Client: A phenylalanine stands out at this site, among strands that mix greasy and charged side chains. The protein is a formiminotransferase N-terminal subdomain domain-containing protein from Pentapetalae, and I have a 76-residue minibinder for it.

The target: MLKQMLACSKVYVSESRNRAALEAIERAAKLFPEAPVVNKFEDVTYNRVGYTLVSEMGESPSSCPLKNAVLEMVKAAFQAIDLQMHCGSHPRLGVVDHICFHPLAGVSLDHVAGTAKSLAADVGSGLQGLCL

The starting binder: QSERRLRRLVRRFARRFGIEVLRIDVAFFRLRGRDRVLILPSVRVRGRTHYIDIPMFISDDAERRVRNALRRVAQQ

Structure prediction before any mutation:
Amino acid sequence: MLKQMLACSKVYVSESRNRAALEAIERAAKLFPEAPVVNKFEDVTYNRVGYTLVSEMGESPSSCPLKNAVLEMVKAAFQAIDLQMHCGSHPRLGVVDHICFHPLAGVSLDHVAGTAKSLAADVGSGLQGLCL
Amino acid sequence: QSERRLRRLVRRFARRFGIEVLRIDVAFFRLRGRDRVLILPSVRVRGRTHYIDIPMFISDDAERRVRNALRRVAQQ
């Protein structure tokens, strides 16, 4: 009997034309084959790209590939925009403008909410208090 | 392998339940050695937009899963 224990994250970036930044974000996600990006939604009208990541939620307490993939995507987005700013442009706030986590199958909302809280803590800790 | 069939199933049941389809994304992917599908319809019901996630193994009964997911949204 096959059971799915899946969770999903949707990561939205307020950039659809900066291909170098988007490629950096996508490369960061590829470091985590256990949490692949399965869909890319491009909305040129609103200058926005949405990534959908999916991962199995195991009982292991040691790792959360979904959280780790999203964290690296956020770091890559920040680095890519910072490099653009070396040319004197004003930094764009909120390049990653929305991140959500939700269950897809067989996992609880509380478990997924804990993952979202853990990401927020890692972003603050890993970037020395930067809250994007 | 049948993205076209999955899109037809979504449109068929949306029509049956009186749901307006705004967009359908379909993703095929492999995870933990298993082939899977995630169907991502965006629909409108009574003026509200719903974003639906329909996960399955590629071997699952797509017709039943799509029907049940769309029926559930229509009843909201």

Consultant: That phenylalanine is the target's F41, and the binder approaches the site with a three-stranded sheet. All structures and binding outcomes here are computer predictions, not measurements. We compare each variant with the parent sequence, meaning the best design so far.

Client: Take A27→V/D53→E/D60→S. On the binder's sheet, A27 touches target V38, while D53 forms a salt bridge with K10 and touches L104. Loop residue D60 grazes Q4. Is this variant predicted to bind more weakly or more strongly?

Consultant: Much more weakly, the prediction says. V27 and E53 keep the old contacts, and E53 adds a hydrogen bond to H102, but S60 has no steady partner. Binder D25 loses target N39, and binder L38 loses L104. The bulkier side chains may keep the sheet from settling, though no single mutation can be blamed.

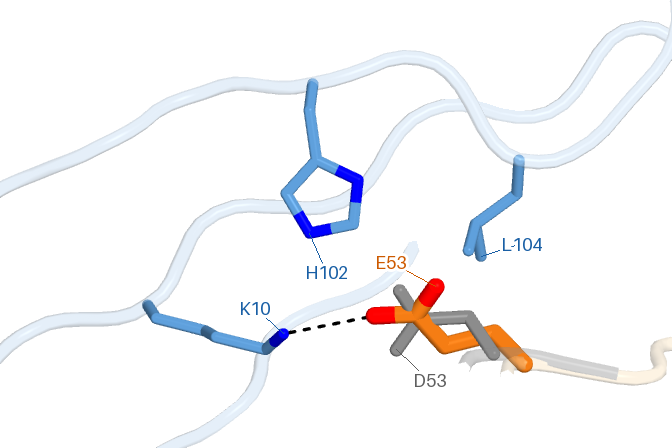
D53→E with target K10, H102 and L104; in the close-ups, old side chains are gray, new ones orange and target residues blue. Each close-up shows one of several predicted models, with close polar atoms joined by dashes; the text goes by what most predictions agree on, which may be fewer bonds.

Client: Is R34→Q/L38→S/M56→N likely to be harmful? L38, on the binder's second strand, rests against target L104, while R34 and M56 only brush L2 and Q4.

Consultant: Yes, likely very harmful. No reliable binding pose emerges. Losing leucine's hydrophobic surface is a plausible cause, but it comes with two other mutations.

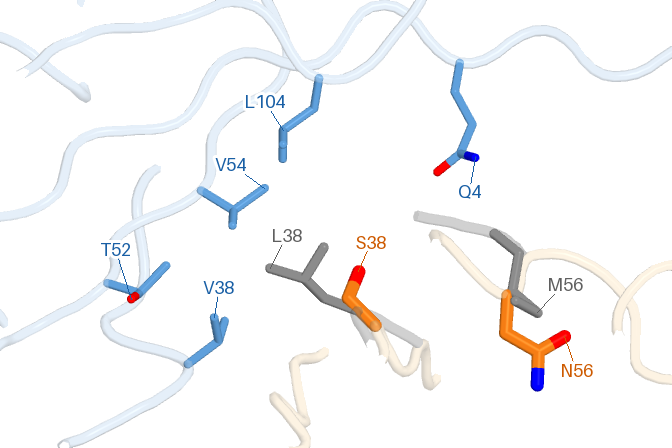
L38→S and M56→N, laid onto the parent's pose, with target Q4, V38, T52, V54 and L104.

Client: In the first strand, R23 leans on target F41 and F29 covers V38 and V54. M56 skims Q4. Is R23→K/F29→A/M56→Q expected to bind better or worse?

Consultant: Far worse than the parent sequence, by prediction, and the binder cannot be placed with confidence. Alanine would leave the two valines largely uncovered, which may account for part of the loss.

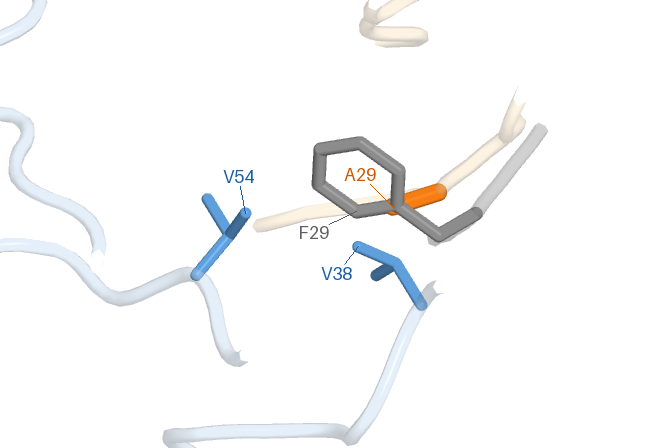
F29→A with target V38 and V54.

Client: Does R32→N improve predicted binding, or is it a liability? This loop arginine lies against target E56.

Consultant: Neither; it is predicted to be neutral. Asparagine still touches E56 and hydrogen-bonds to it, so a positive charge seems unnecessary here. The parent sequence stays.

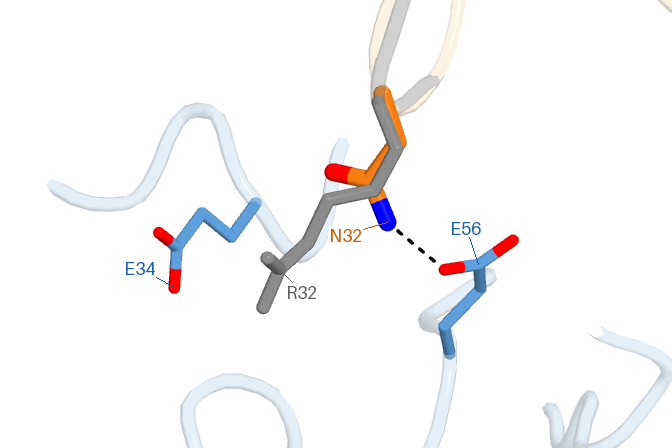
R32→N with target E34 and E56.

Client: Tell me if F29→M alone compromises modelled binding. It replaces the ring that sits on target V38 and V54.

Consultant: Yes, predicted binding is badly compromised. Methionine reaches both valines, but the binder's nearby L31 loses E34 and S55. Being hydrophobic is apparently not enough: the flat, rigid ring may also hold this end of the strand in position.

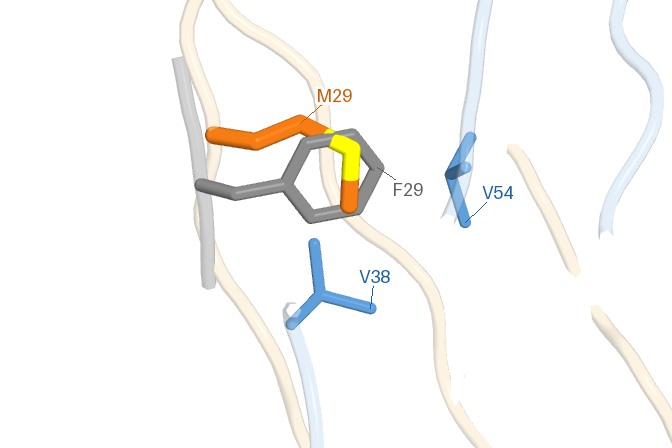
F29→M with target V38 and V54.

Client: Would R23→Q/D25→T/F57→Y be expected to bind more weakly or more strongly? R23 contacts target F41, D25 hydrogen-bonds to N39, and F57, on the third strand, lies against L2, K3 and Q4.

Consultant: More weakly, most likely. Q23 and T25 hardly reach their partners, Y57 keeps only Q4, and binder L40 comes off N39. Contact thins at both ends of the interface, so the cost may be shared.

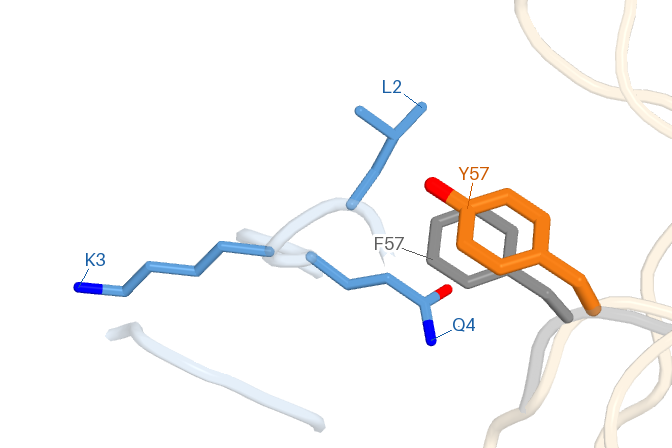
F57→Y with target L2, K3 and Q4.

Client: Is D25→A by itself likely to be harmful, given the aspartate's hydrogen bond to target N39?

Consultant: No, likely neutral, and the parent sequence is kept. Alanine makes only glancing contact with N39, so the hydrogen bond looks dispensable. Such bonds often add little when water can satisfy the same groups.

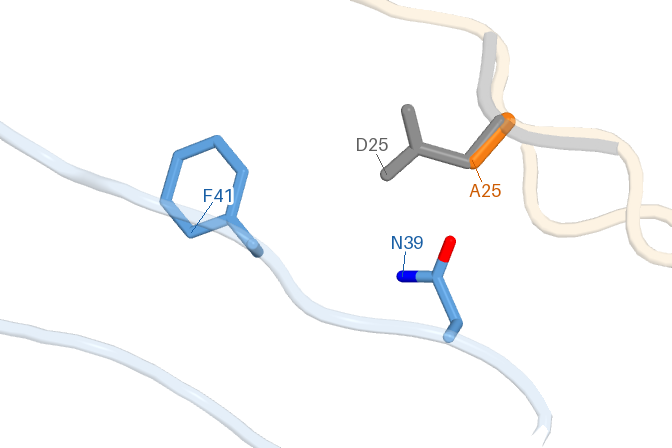
D25→A with target N39 and F41.

Client: Is L38→K predicted to bind better or worse? The leucine is the one against target L104.

Consultant: Far worse, according to the model. The binder adopts a different pose, with K38 against target Y46 and near the like charge of R92. The original hydrophobic patch probably cannot accommodate a charged group.

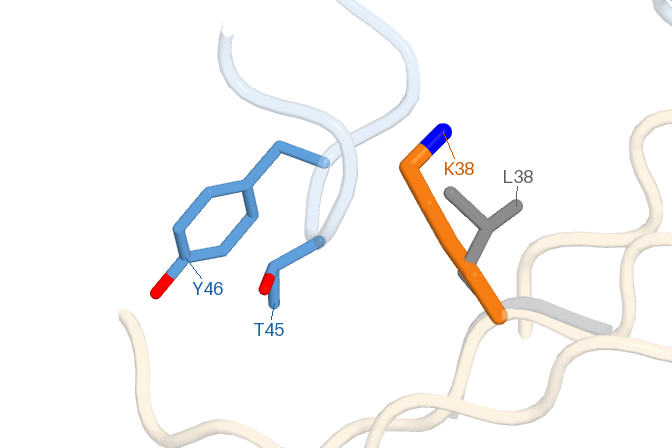
L38→K with target T45 and Y46, the old binder laid onto the new pose.

Client: Is F29→N/L40→A/D60→N an improvement or a liability? F29 covers target V38 and V54, L40 on the second strand touches N39, and D60 grazes Q4.

Consultant: A serious predicted liability, with no dependable pose. Polar asparagine is a poor match for two valines, which fits the methionine result, though the other mutations may contribute.

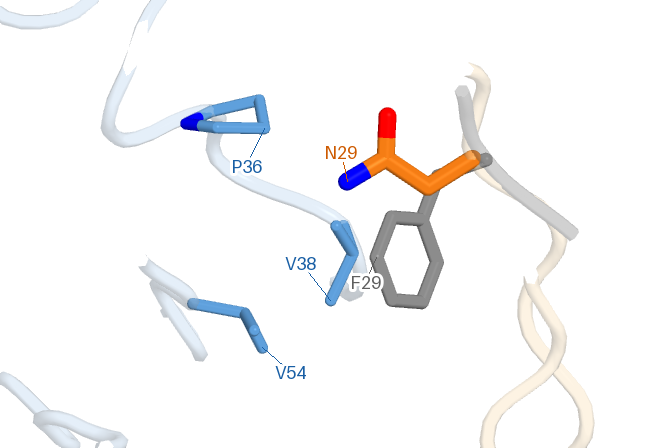
F29→N, laid onto the parent's pose, with target P36, V38 and V54.

Client: Tell me if R23→I/R32→K/R34→L compromises computed binding. These arginines touch target F41, E56 and, faintly, L2.

Consultant: Yes, severely, in the prediction, and no convincing complex forms. Since position 32 tolerates asparagine, I suspect the other two more, but the light contacts they replace do not explain so large a drop.

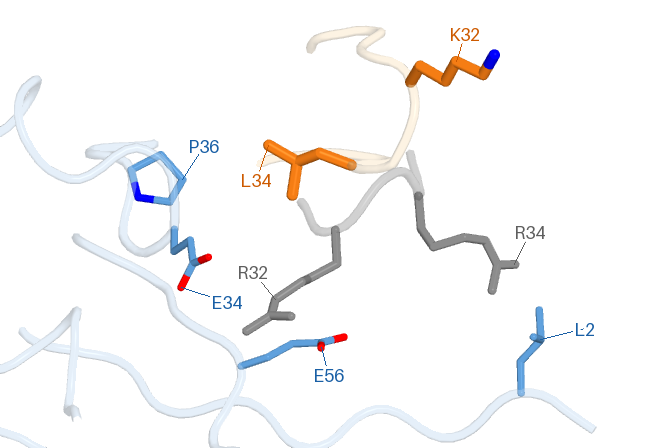
R32→K and R34→L, laid onto the parent's pose, with target L2, E34, P36 and E56.

Client: Next is D25→N/L31→I/D53→L. D25 bonds to target N39, L31 in the first strand nestles among E34, P36, V54 and S55, and D53 pairs with K10. Is predicted binding weaker or stronger?

Consultant: Much weaker, most likely, and the pose is uncertain. Leucine cannot form the salt bridge, and isoleucine branches closer to the backbone than L31 does. Either could matter, whereas position 25 has already tolerated alanine.

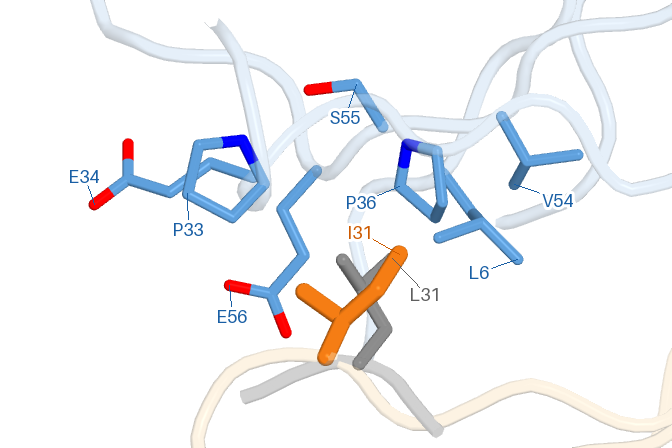
L31→I with target L6, P33, E34, P36, V54, S55 and E56.

Client: Is D60→E likely to do harm? The loop aspartate only just reaches target Q4.

Consultant: No, likely neutral, so it is not adopted. Glutamate brushes Q4 just as lightly, and binder L31 picks up E56 without apparent benefit. Position 60 seems peripheral.

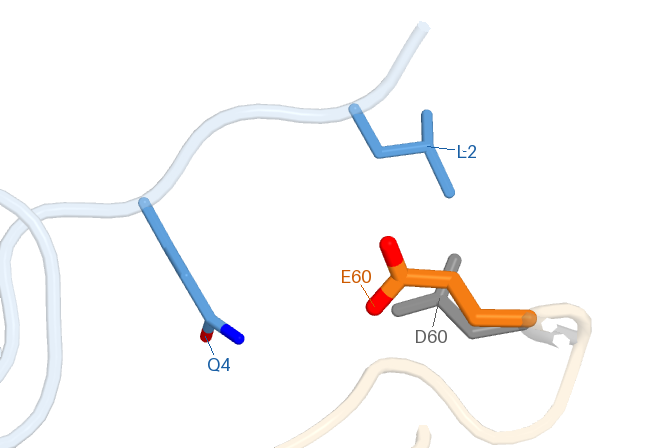
D60→E with target L2 and Q4.

Client: Would L22→R/R32→G/R36→Y be expected to bind better or worse? L22 has no steady target contact, and R32 touches E56. R36, on the second strand, hydrogen-bonds to Q4 and forms a salt bridge with E56.

Consultant: Better, by prediction, and it becomes the parent sequence. Y36 lies against L2 and L6 and hydrogen-bonds to E56. Binder R34 takes over the salt bridge and touches Q4, while L31 also meets E56. R22 has no steady partner, and G32 scarcely touches E56. Tyrosine plausibly suits this spot by offering a ring to the leucines and a hydroxyl to the glutamate, but its share of the gain is not isolated.

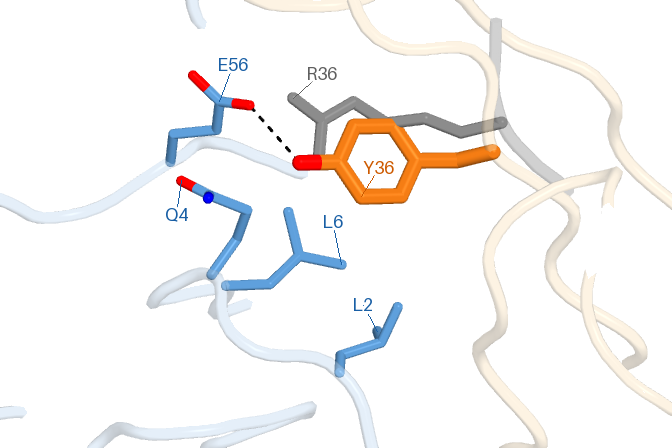
R36→Y with target L2, Q4, L6 and E56.

Client: On that parent, does L38→I/L40→K/D53→Y improve modelled binding, or is it a liability? L38 touches target L104, L40 touches N39, and D53 engages K10, H102 and L104.

Consultant: It is predicted to be a major liability. Y53 contacts C8, H102 and L104, but the salt bridge is gone, and K40 brings a positive charge near K10. I38 only skims V54 and L104, and binder D25 loses N39. Trading attraction for repulsion at K10 is a likely contributor.

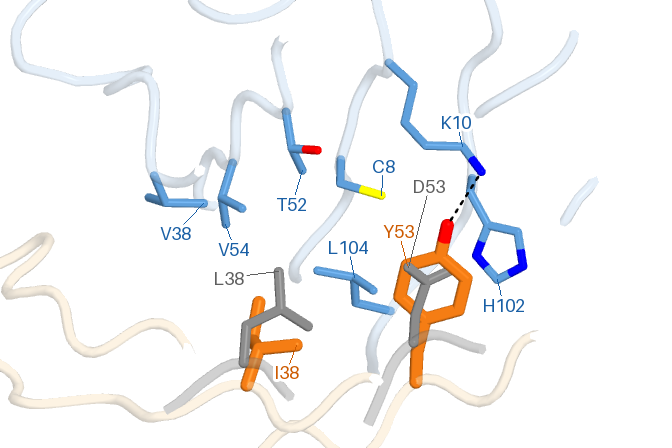
D53→Y and L38→I with target C8, K10, V38, T52, V54, H102 and L104.

Client: Tell me if L31→A is expected to compromise binding. The leucine now touches target E34, P36, V54, S55 and E56.

Consultant: Yes, predicted binding suffers greatly. The pose shifts, leaving A31 against L6. Binder P55 and F57 lose L2, and R65 loses M1. Such distant effects suggest that L31 anchors the whole sheet.

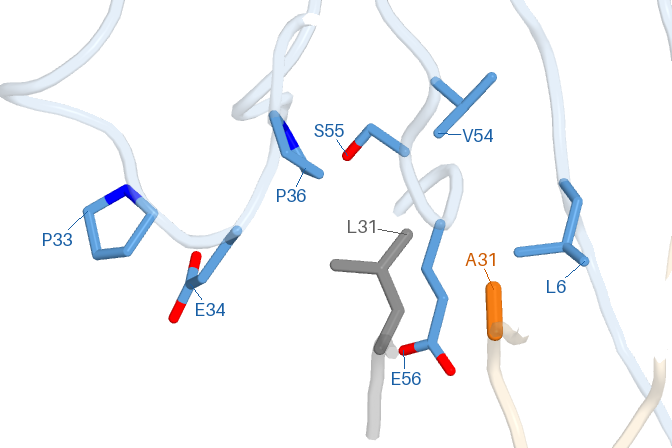
L31→A with target L6, P33, E34, P36, V54, S55 and E56.

Client: Is F57→L predicted to bind more weakly or more strongly? In this parent, the ring lies against target L2 and Q4.

Consultant: More strongly, most likely, and it is carried forward as the parent sequence. Leucine keeps both contacts, while binder Y36 gains Q4 and R65, on the second helix, gains L2. A smaller hydrophobic side chain may let the target's N-terminal segment settle closer.

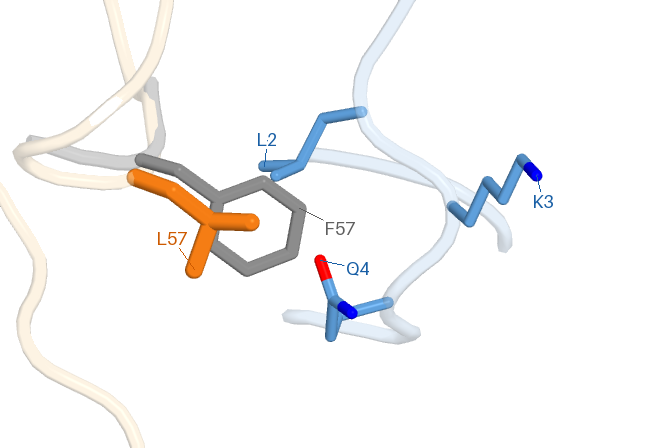
F57→L with target L2, K3 and Q4.

Client: Is N68→D likely to be harmful? It sits on the second helix with no steady target contact.

Consultant: No, likely neutral. Aspartate finds no partner either, so the added charge is probably too remote to matter. The parent sequence is unchanged.

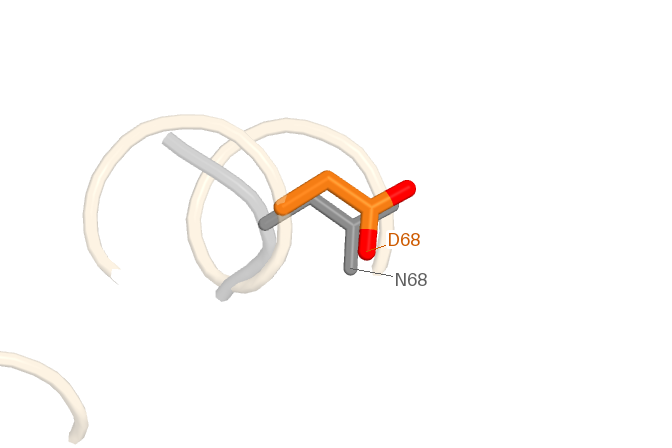
N68→D, with no target residue close enough to be drawn.

Client: Is L31→I/Y36→N/L40→H expected to bind better or worse? L31 contacts target E34, P36 and V54 through E56. Y36 touches Q4 and L6 and bonds to E56, and L40 touches N39.

Consultant: Far worse, as modelled. I31 reaches L6 but gives up E34 and P36, N36 offers just a hydrogen bond to Q4, and H40 grazes K10. Binder D53 gains a bond to H102, but R34 loses its salt bridge, and P55 and L57 lose L2. The new polar contacts seem a poor exchange for the lost packing.

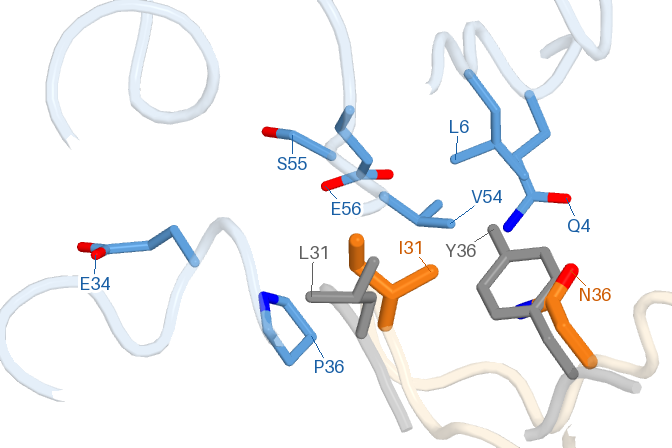
L31→I and Y36→N with target Q4, L6, E34, P36, V54, S55 and E56.

Client: Is G32→Q/L38→M/L57→I an improvement or a liability? G32 skims target E56, L38 lightly touches V38, T52, V54 and L104, and L57 lies against L2 and Q4.

Consultant: A liability, the prediction says. Q32 meets E56 and M38 presses on V54 and L104, but the pose shifts and I57 moves to L104. Binder L40 and P55 pick up T52 and C8, while L31 loses E34, V54 and E56, and R23 nears the like charge of K10. Closer local packing may come at the price of dislodging L31.

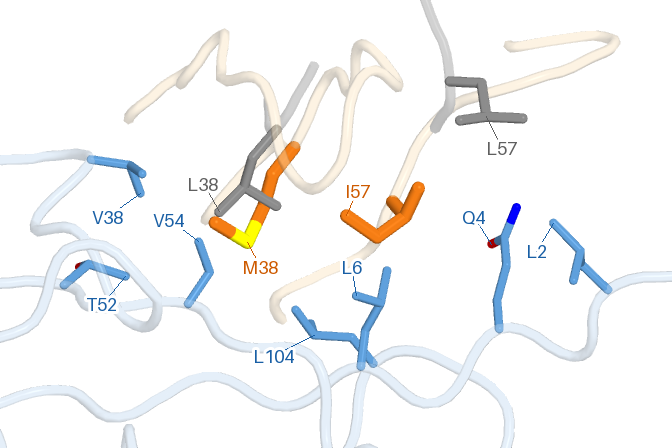
L38→M and L57→I with target L2, Q4, L6, V38, T52, V54 and L104.

Client: Which design comes out best overall?

Consultant: The one carrying L22→R/R32→G/R36→Y/F57→L. Its predicted binding is far better than the starting binder's, and its interface is modelled with confidence.

Its sequence: QSERRLRRLVRRFARRFGIEVRRIDVAFFRLGGRDYVLILPSVRVRGRTHYIDIPMLISDDAERRVRNALRRVAQQ

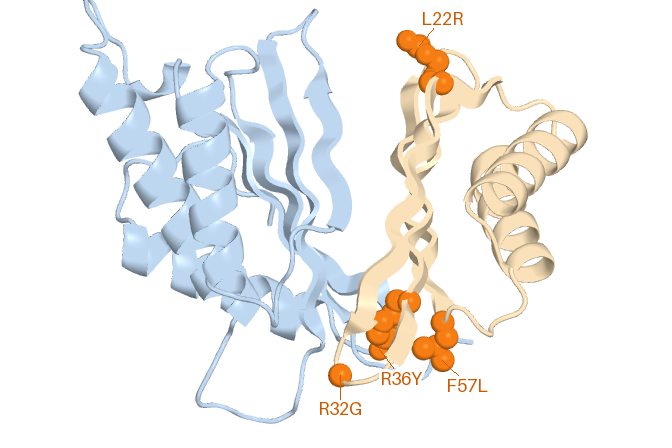
The final complex, with the target pale blue, the binder pale orange and side chains that differ from the start as orange spheres.

Client: So what does this target want from a binder?

Consultant: The predictions favor a sheet with closely fitted hydrophobic side chains: phenylalanine at 29 over target V38 and V54, leucine at 31 between P36 and V54, and an uncharged leucine at 38 near L104. Beside target L2 and Q4, they prefer leucine to phenylalanine at 57. Each of these positions has a single mutation as evidence.

With less certainty, because the mutations come in groups, they favor tyrosine at 36 spanning target L6 and E56, arginine at 34 pairing with E56, and aspartate at 53 pairing with K10. Binder positions 25, 32, 60 and 68 tolerate the single mutations tried. The predictions argue against shrinking L31, replacing the F29 ring, putting a charge at 38 and, more tentatively, placing a positive charge near target K10.